# Tuning a nanobody against a bacterial acetyltransferase

The target was [ribosomal protein bS18]-alanine N-acetyltransferase from Enterobacterales.

Target sequence: MTAPLAAFAITQVVLDEATLFNIAVDPAFQRRGLGRELLTHLIRELETRDVFTLWLEVRASNVAAIALYESLGFNEATIRRNYYPTAEGREDAIIMALPIG

Starting nanobody, numbered sequentially along the chain: QVQLVESGGGLVQPGGSLRLSCAASGFTFGIDGIDAMGWFRQAPGQGLEAVAAIDRDGTPLYYADSVKGRFTISRDNSKNTLYLQMNSLRAEDTAVYYCAAMELFGGSVLVNIAYWGQGTLVTVSS

Backbone model:
Amino acid sequence: MTAPLAAFAITQVVLDEATLFNIAVDPAFQRRGLGRELLTHLIRELETRDVFTLWLEVRASNVAAIALYESLGFNEATIRRNYYPTAEGREDAIIMALPIG
Amino acid sequence: QVQLVESGGGLVQPGGSLRLSCAASGFTFGIDGIDAMGWFRQAPGQGLEAVAAIDRDGTPLYYADSVKGRFTISRDNSKNTLYLQMNSLRAEDTAVYYCAAMELFGGSVLVNIAYWGQGTLVTVSS
């Protein structure tokens, strides 16, 4: 029996790499530090599964998320130009990678 | 061999309804490695969004805020089929919708997408 999820990280693991697609949070359970906690938990669990690289992508304008990812050891790997739509056009996506282990 | 086949997408006017189906084969709910199913969507040029998820007992686990009150996830164990009832559709619901079979790990707060369907396009336009 599974309780409704307050927050979860959505990934796909392929061989020794994983991609983080999203972190979903029920707004009623949102609190400071929840994203960091989930990501830290994810990184630990991926290490036990012999995953050596965690990838994600993020809007270039999302400076708070980028700062969080950098604090966890993610580095910018590449940029997908004009990937995300905005009200005035498009913005870049930054592809970040975290070596694990 | 696990297969997930979506159907039910199409063109619909704002305010309309669609019901997506995902016929699953090659696994039974509750077997190790498949703990839940869900619907995900990706609009053109955007990242993947989790829409809704349901556990092996048929209890909904999650709805995105953008769809709460409008979409209902359900499944029919006798047909091994997942559904997404989409009501009061809006232009921003336009996306390719994917069915997924999921492993829950790390105390059930981490999701690994074990299998994806091919996707079905939903277009909401006047």

Every structure and binding outcome described here was computed rather than measured.

1. With V109Y in CDR3, the binder was predicted to hold the target far more loosely. Tyrosine kept valine's backbone hydrogen bond to target A9 and its contact with L38, and also reached L5 and A7. However, binder L61 lost target T2 and its backbone bond to L5, while binder D65 left target P27, so fitting the ring may have disturbed other parts of the interface. The starting design remained the running best.

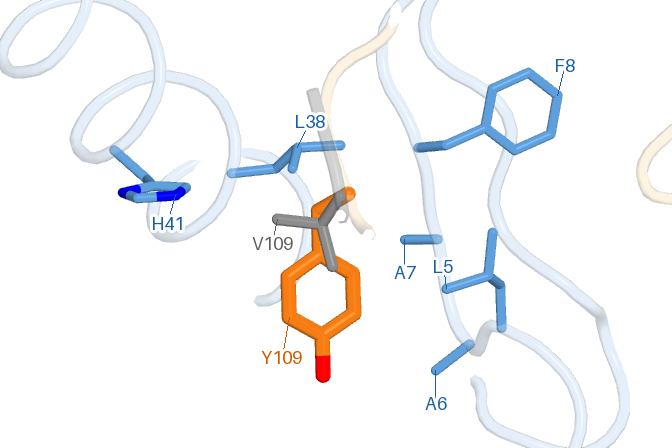
V109Y near target L5, A7 and L38, with the old side chain gray, the new one orange and target residues blue. In every panel, a dashed line is a polar contact in that particular model; a bond that most other predictions lack is treated as absent in the text.

2. Owing to D55T, F105I and G106K together, the modelled complex weakened. Isoleucine kept phenylalanine's contact with target R49 but not E45, lysine lost glycine's backbone bond to target H41, and threonine gave up a faint touch on target T2. A poorer fit along the helix carrying H41, E45 and R49 was a plausible cause.

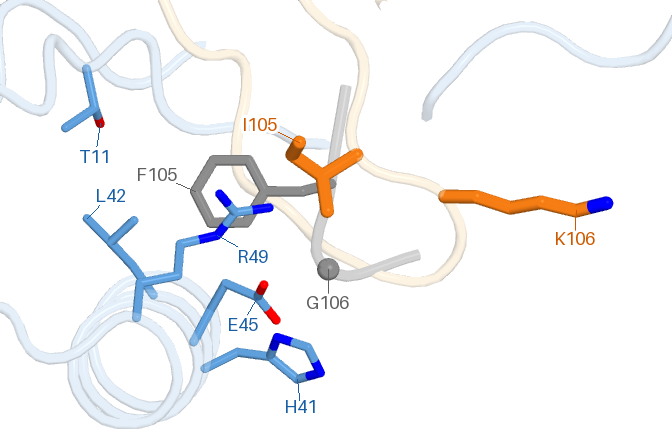
F105I and G106K beside target H41, E45 and R49.

3. Applied to the running best, L61R, G106P and V111L disfavored predicted binding. Arginine lay against target F8 instead of T2 and L5. Proline, which has no backbone NH, lost the bond to target H41, while leucine kept the backbone pairing with target A9 and T11 and added I10. The whole binder shifted, and its K68 lost a salt bridge to target D26.

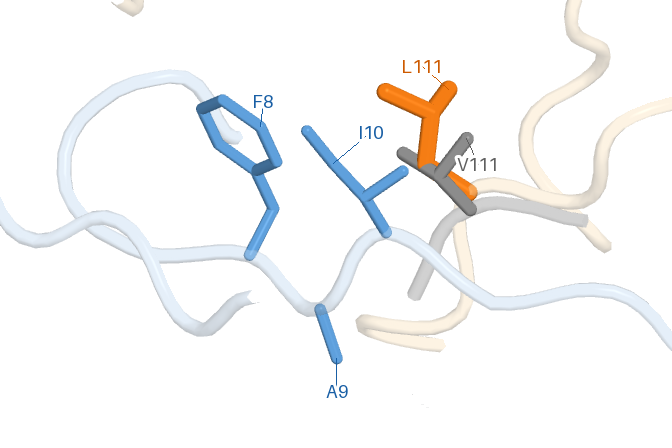
V111L alongside target F8, A9 and I10.

4. In the E103Y, S108E and I113V variant, the binder's computed hold was weaker. Neutral tyrosine could not replace glutamate's salt bridge to target R49, and the shorter valine kept its backbone bond to target T11 but no longer reached I10. Either loss could have mattered. Binder position 108 still only grazed target L5.

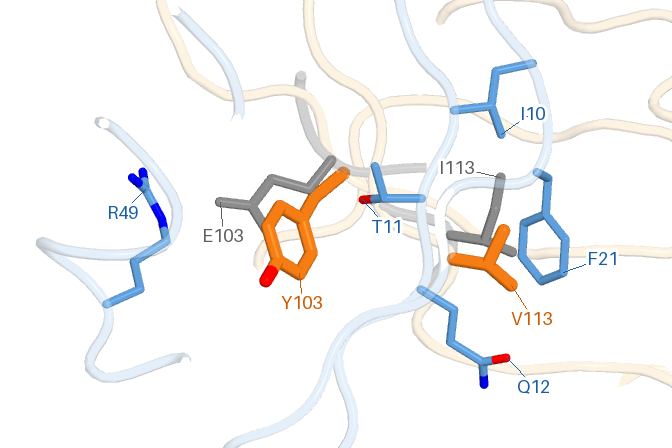
I113V and E103Y with target I10, T11 and R49.

5. For Y62F, L110Y and I113L, the prediction was that binding went down. Binder F62 stayed on target F8, and binder L113 added target F21. Tyrosine at 110 retained leucine's contacts with target H41, L42 and E45 and formed hydrogen bonds to that helix. These local gains did not explain the result, though binder L61 and D65 lost the same contacts as in the first variant.

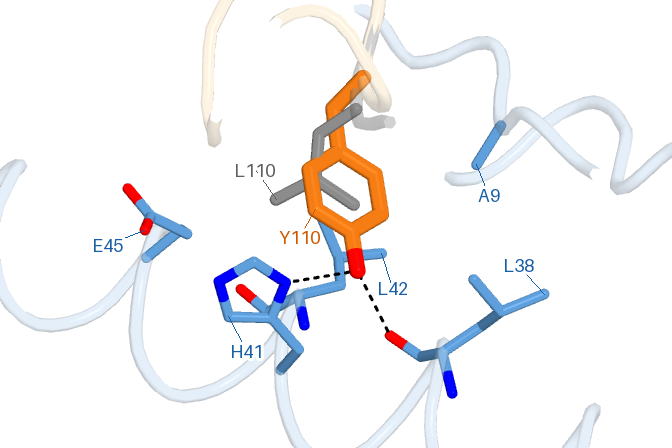
L110Y among target L38, H41, L42 and E45.

6. Once Y62W, F105D and N112Y were introduced, the design became a far weaker binder in the prediction. The original residues had touched target F8, E45 and R49, and V13, respectively. The variant could not be placed reliably, leaving its contacts unknown. Putting a negative aspartate near target E45 was one possible liability.

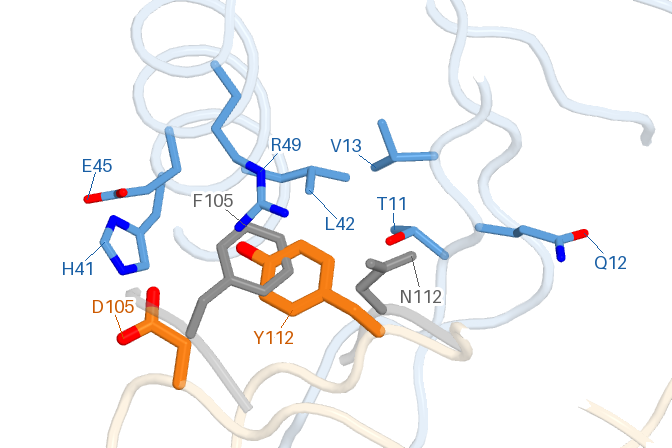
N112Y and F105D laid onto the earlier design's pose, near target V13, E45 and R49.

7. As for F105L alone, the binder was expected to bind far more loosely. Phenylalanine had rested against target E45 and R49, whereas leucine yielded no dependable binding arrangement. Both side chains are hydrophobic, which suggested that the ring's size or flat face mattered against these long, charged residues.

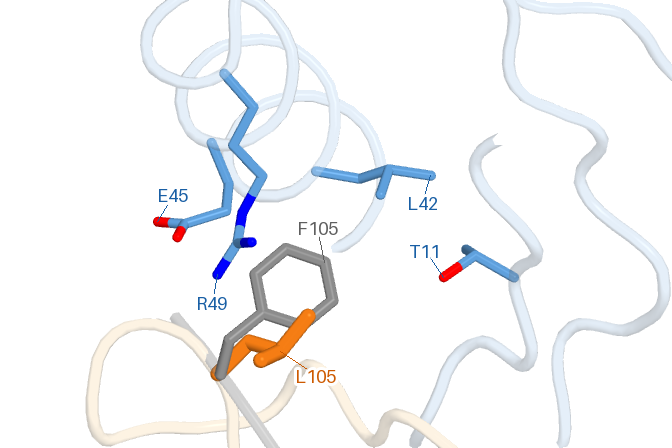
F105L near target L42, E45 and R49.

8. With D32T, F105L and V111F combined, the predicted complex weakened. Binder position 32 made no lasting contact in either form. Leucine at 105 met target R49 but not E45, and phenylalanine at 111 kept its backbone bonds while losing target F8. The penalty was smaller than for F105L alone, perhaps because binder M102 and I113 picked up target I10 and F21.

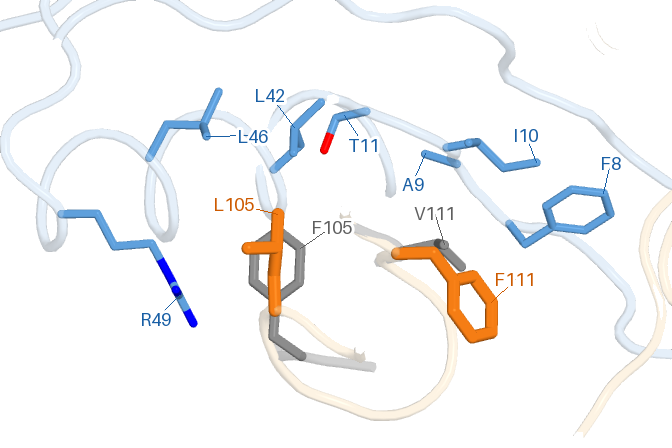
V111F and F105L with target F8, I10 and R49.

9. Applied to the running best, I31F, S108T and V111F were computed to disfavor binding. Binder position 31 stayed off the interface, and 108 still just brushed target L5. This time phenylalanine at 111 touched target F8 and I10 with its backbone bonds intact. The added packing apparently did not offset renewed losses at binder L61 and D65.

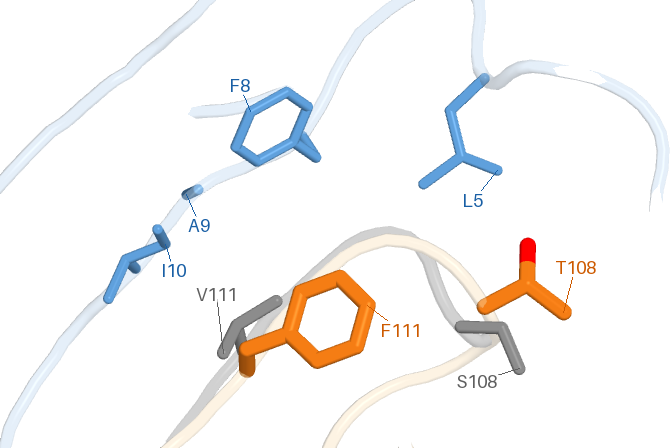
V111F and S108T near target L5, F8 and I10.

10. In the G106Q variant, the binder's predicted hold was far weaker. Glycine's backbone hydrogen bond to target H41 disappeared, and glutamine offered only a glancing contact with target E45. Glycine permits backbone angles that other residues resist, and the loop may have needed that freedom to approach the helix.

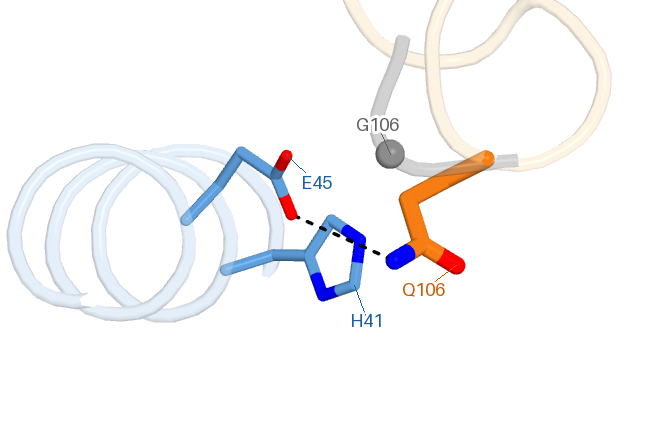
G106Q beside target H41 and E45.

11. The call for S108I was that modelled binding fell sharply. Serine had only skimmed target L5, and isoleucine did no more with target M1. The damage seemed indirect: binder F105 lost target E45, binder G106 lost its bond to target H41, and binder L61 lost target T2. A bulky, branched side chain may have reshaped the loop.

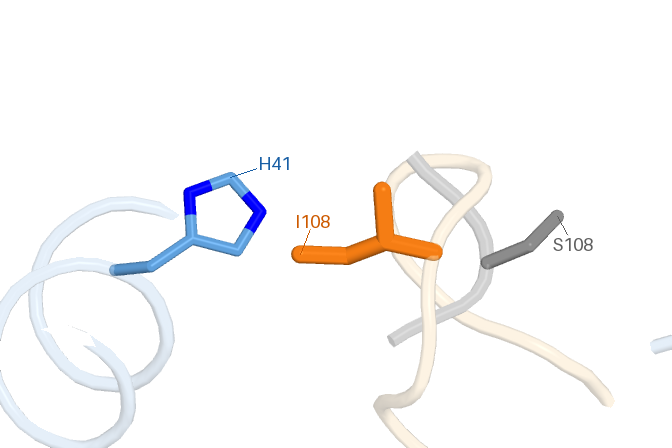
S108I shown with target H41.

12. Once Y62F, E103A and F105M were introduced, the design was predicted to be a much weaker binder. Phenylalanine at 62 added target I10, and methionine added target L46 while retaining E45 and R49. Alanine, however, removed the salt bridge to R49, and binder L61 and D65 again lost contacts. No single substitution could be blamed.

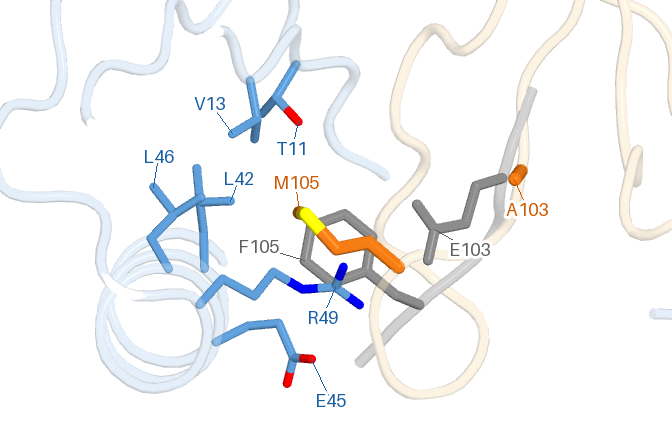
F105M and E103A near target E45, L46 and R49.

13. With L61M in CDR2, the binder was computed to bind more loosely. Methionine still touched target L5 and reached F8, but gave up leucine's contact with T2 and the backbone bond to L5. Leucine's branched shape seemed better suited to holding the target's N-terminal loop.

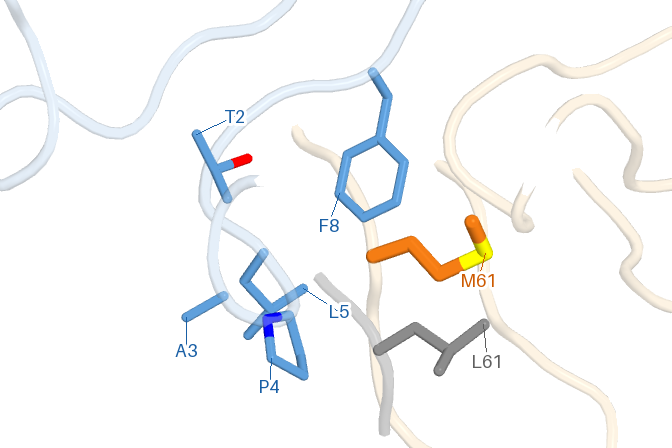
L61M with target T2, L5 and F8.

14. Owing to N112Q, the modelled complex weakened greatly. Asparagine had lain against target V13 and hydrogen-bonded to its backbone, but with glutamine no trustworthy placement emerged. Glutamine carries the same amide one carbon farther out, so the interaction probably depended on reach. The running best was still the starting design.

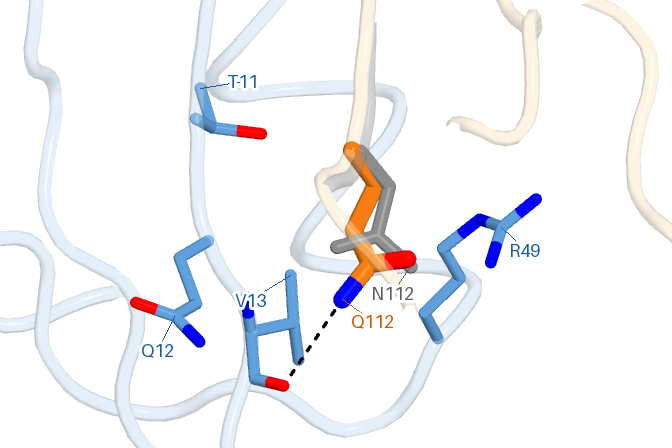
N112Q alongside target T11, Q12 and V13.

15. Applied to the running best, F105W, G107K and L110S favored predicted binding. Tryptophan kept target E45 and R49 and extended to V13 and L46, spanning helix and strand. Serine gave up leucine's packing against the helix, and lysine made no persistent contact where glycine had grazed target H41. Binder G106 moved its backbone bond from target H41 to E45, and binder W116 gained a hydrogen bond to target Q12, although binder E103 lost its salt bridge. The small serine may have made room for the larger ring, but their effects were not separated. All three substitutions were carried forward.

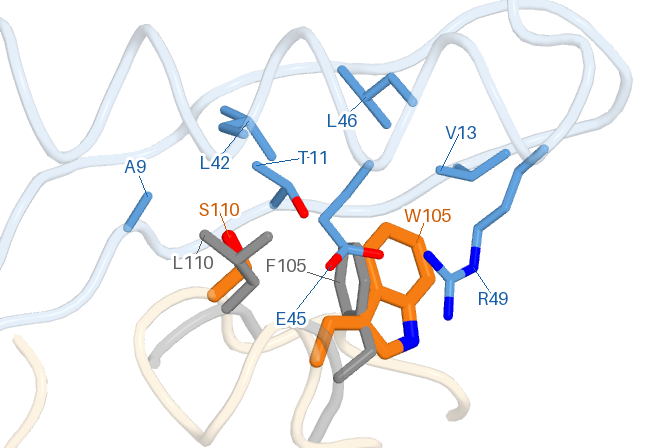
F105W and L110S among target V13, L42, E45, L46 and R49.

16. In the W105L, S110L and I113V variant, the binder's modelled hold was far weaker. Restoring leucine at 110 recovered its helix contacts, but leucine at 105 kept only target R49, valine lost target I10, and the binder shifted position. Packing at 110 apparently could not make up for those losses, and the running best stood.

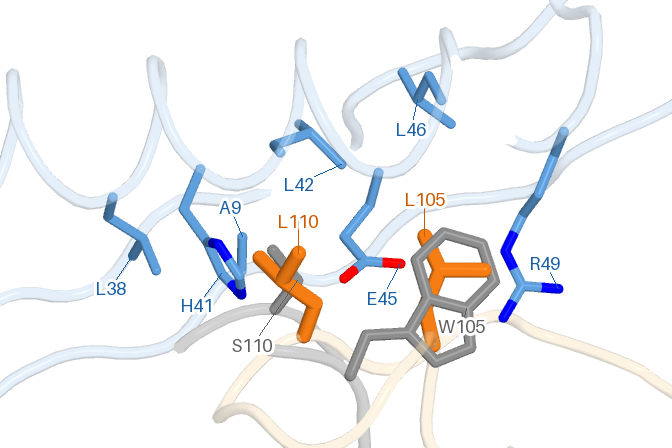
W105L and S110L beside target H41, L42, E45 and R49.

17. For L61W, predicted binding was down steeply, and the substitution was discarded. Tryptophan settled against target F8, abandoning T2 and L5 as arginine had. Binder Y62 also lost target L5, and binder K68 lost its salt bridge to target D26. The ring was probably too bulky for leucine's place.

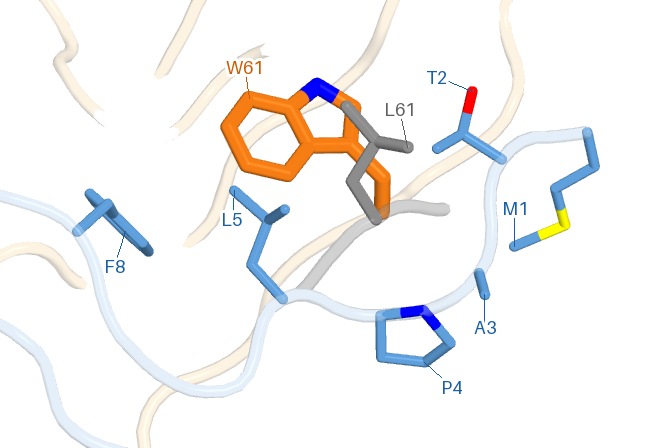
L61W near target T2, L5 and F8.

18. Once V109Y was introduced into the running best, it became a tighter binder in the prediction. Tyrosine preserved valine's backbone bond to target A9 and contacts with L38 and H41, while binder W105 gained target L42. The same substitution had been very costly in the starting design, but here binder L61 and D65 kept their contacts. The changes at 105, 107 and 110 had presumably let the loop accommodate the ring, and V109Y was kept.

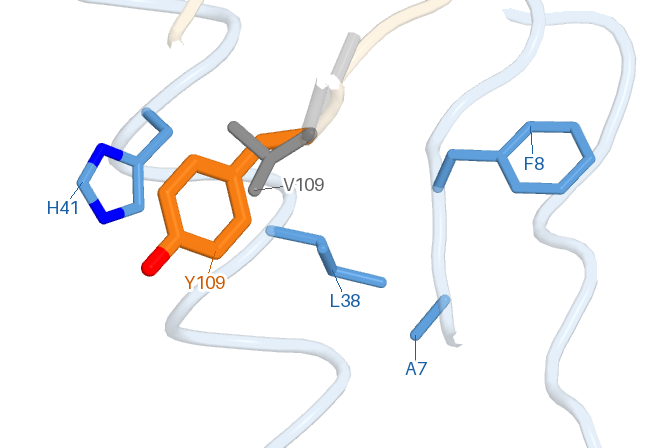
V109Y with target A7, F8, L38 and H41.

19. With W105E, the binder was expected to hold the target far more loosely. Tryptophan had covered target V13, L42, E45, L46 and R49, while the glutamate variant had no reliable docked position. Pairing with R49 was conceivable, but losing the ring and bringing a negative charge toward E45 and the hydrophobic residues likely cost more. Tryptophan stayed.

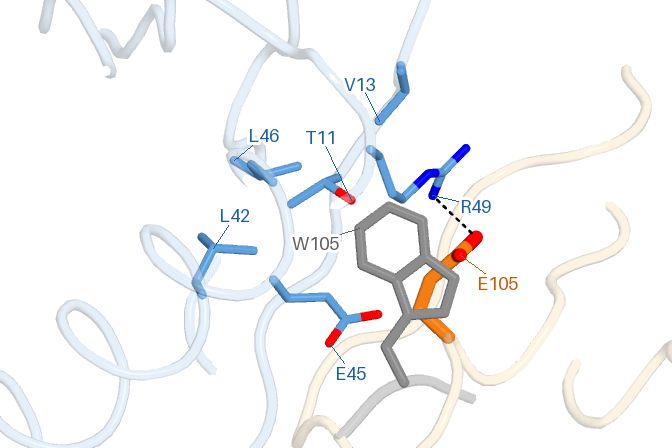
W105E among target V13, L42, E45, L46 and R49.

The best design overall was variant 18, which carried F105W, G107K, V109Y and L110S and was predicted to bind better than the start.

Final sequence: QVQLVESGGGLVQPGGSLRLSCAASGFTFGIDGIDAMGWFRQAPGQGLEAVAAIDRDGTPLYYADSVKGRFTISRDNSKNTLYLQMNSLRAEDTAVYYCAAMELWGKSYSVNIAYWGQGTLVTVSS

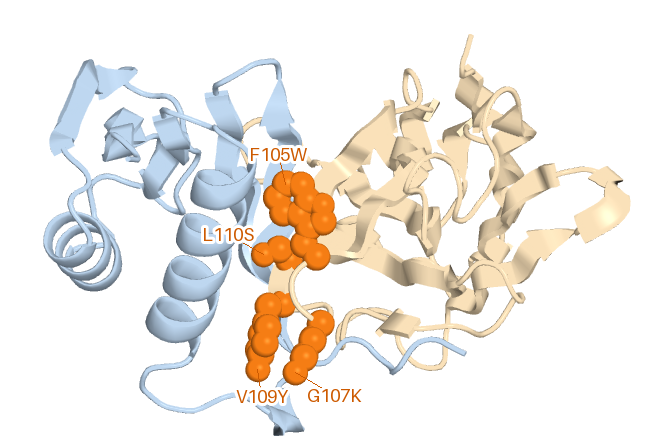
The final complex, with the target pale blue, the binder pale orange and the side chains of F105W, G107K, V109Y and L110S as orange spheres.

The predictions favored a binder whose CDR3 paired with the target's strand, using the backbone of positions 109, 111 and 113 to bond to target A9 and T11. No variant replacing binder V111 or I113 did better, though these were changed only in combinations. The preferred binder also had a short asparagine at 112 for the backbone of target V13, glycine at 106 beside the helix, and a large aromatic at 105. Tryptophan there, together with lysine at 107 and serine at 110, did best, and tyrosine at 109 helped only in that setting.

Outside CDR3, the models favored leucine at 61 against target T2 and L5. It was supported by binder Y62 on target F8, framework residues F40, L48 and W116 on target I10 and F21, and binder D65 and K68 at target P27 and D26. The predictions argued against aliphatic or acidic residues at 105, a longer amide at 112, isoleucine at 108, and replacing G106 or L61. They also disfavored extra local packing that came at the expense of the hold on the target's N-terminal loop.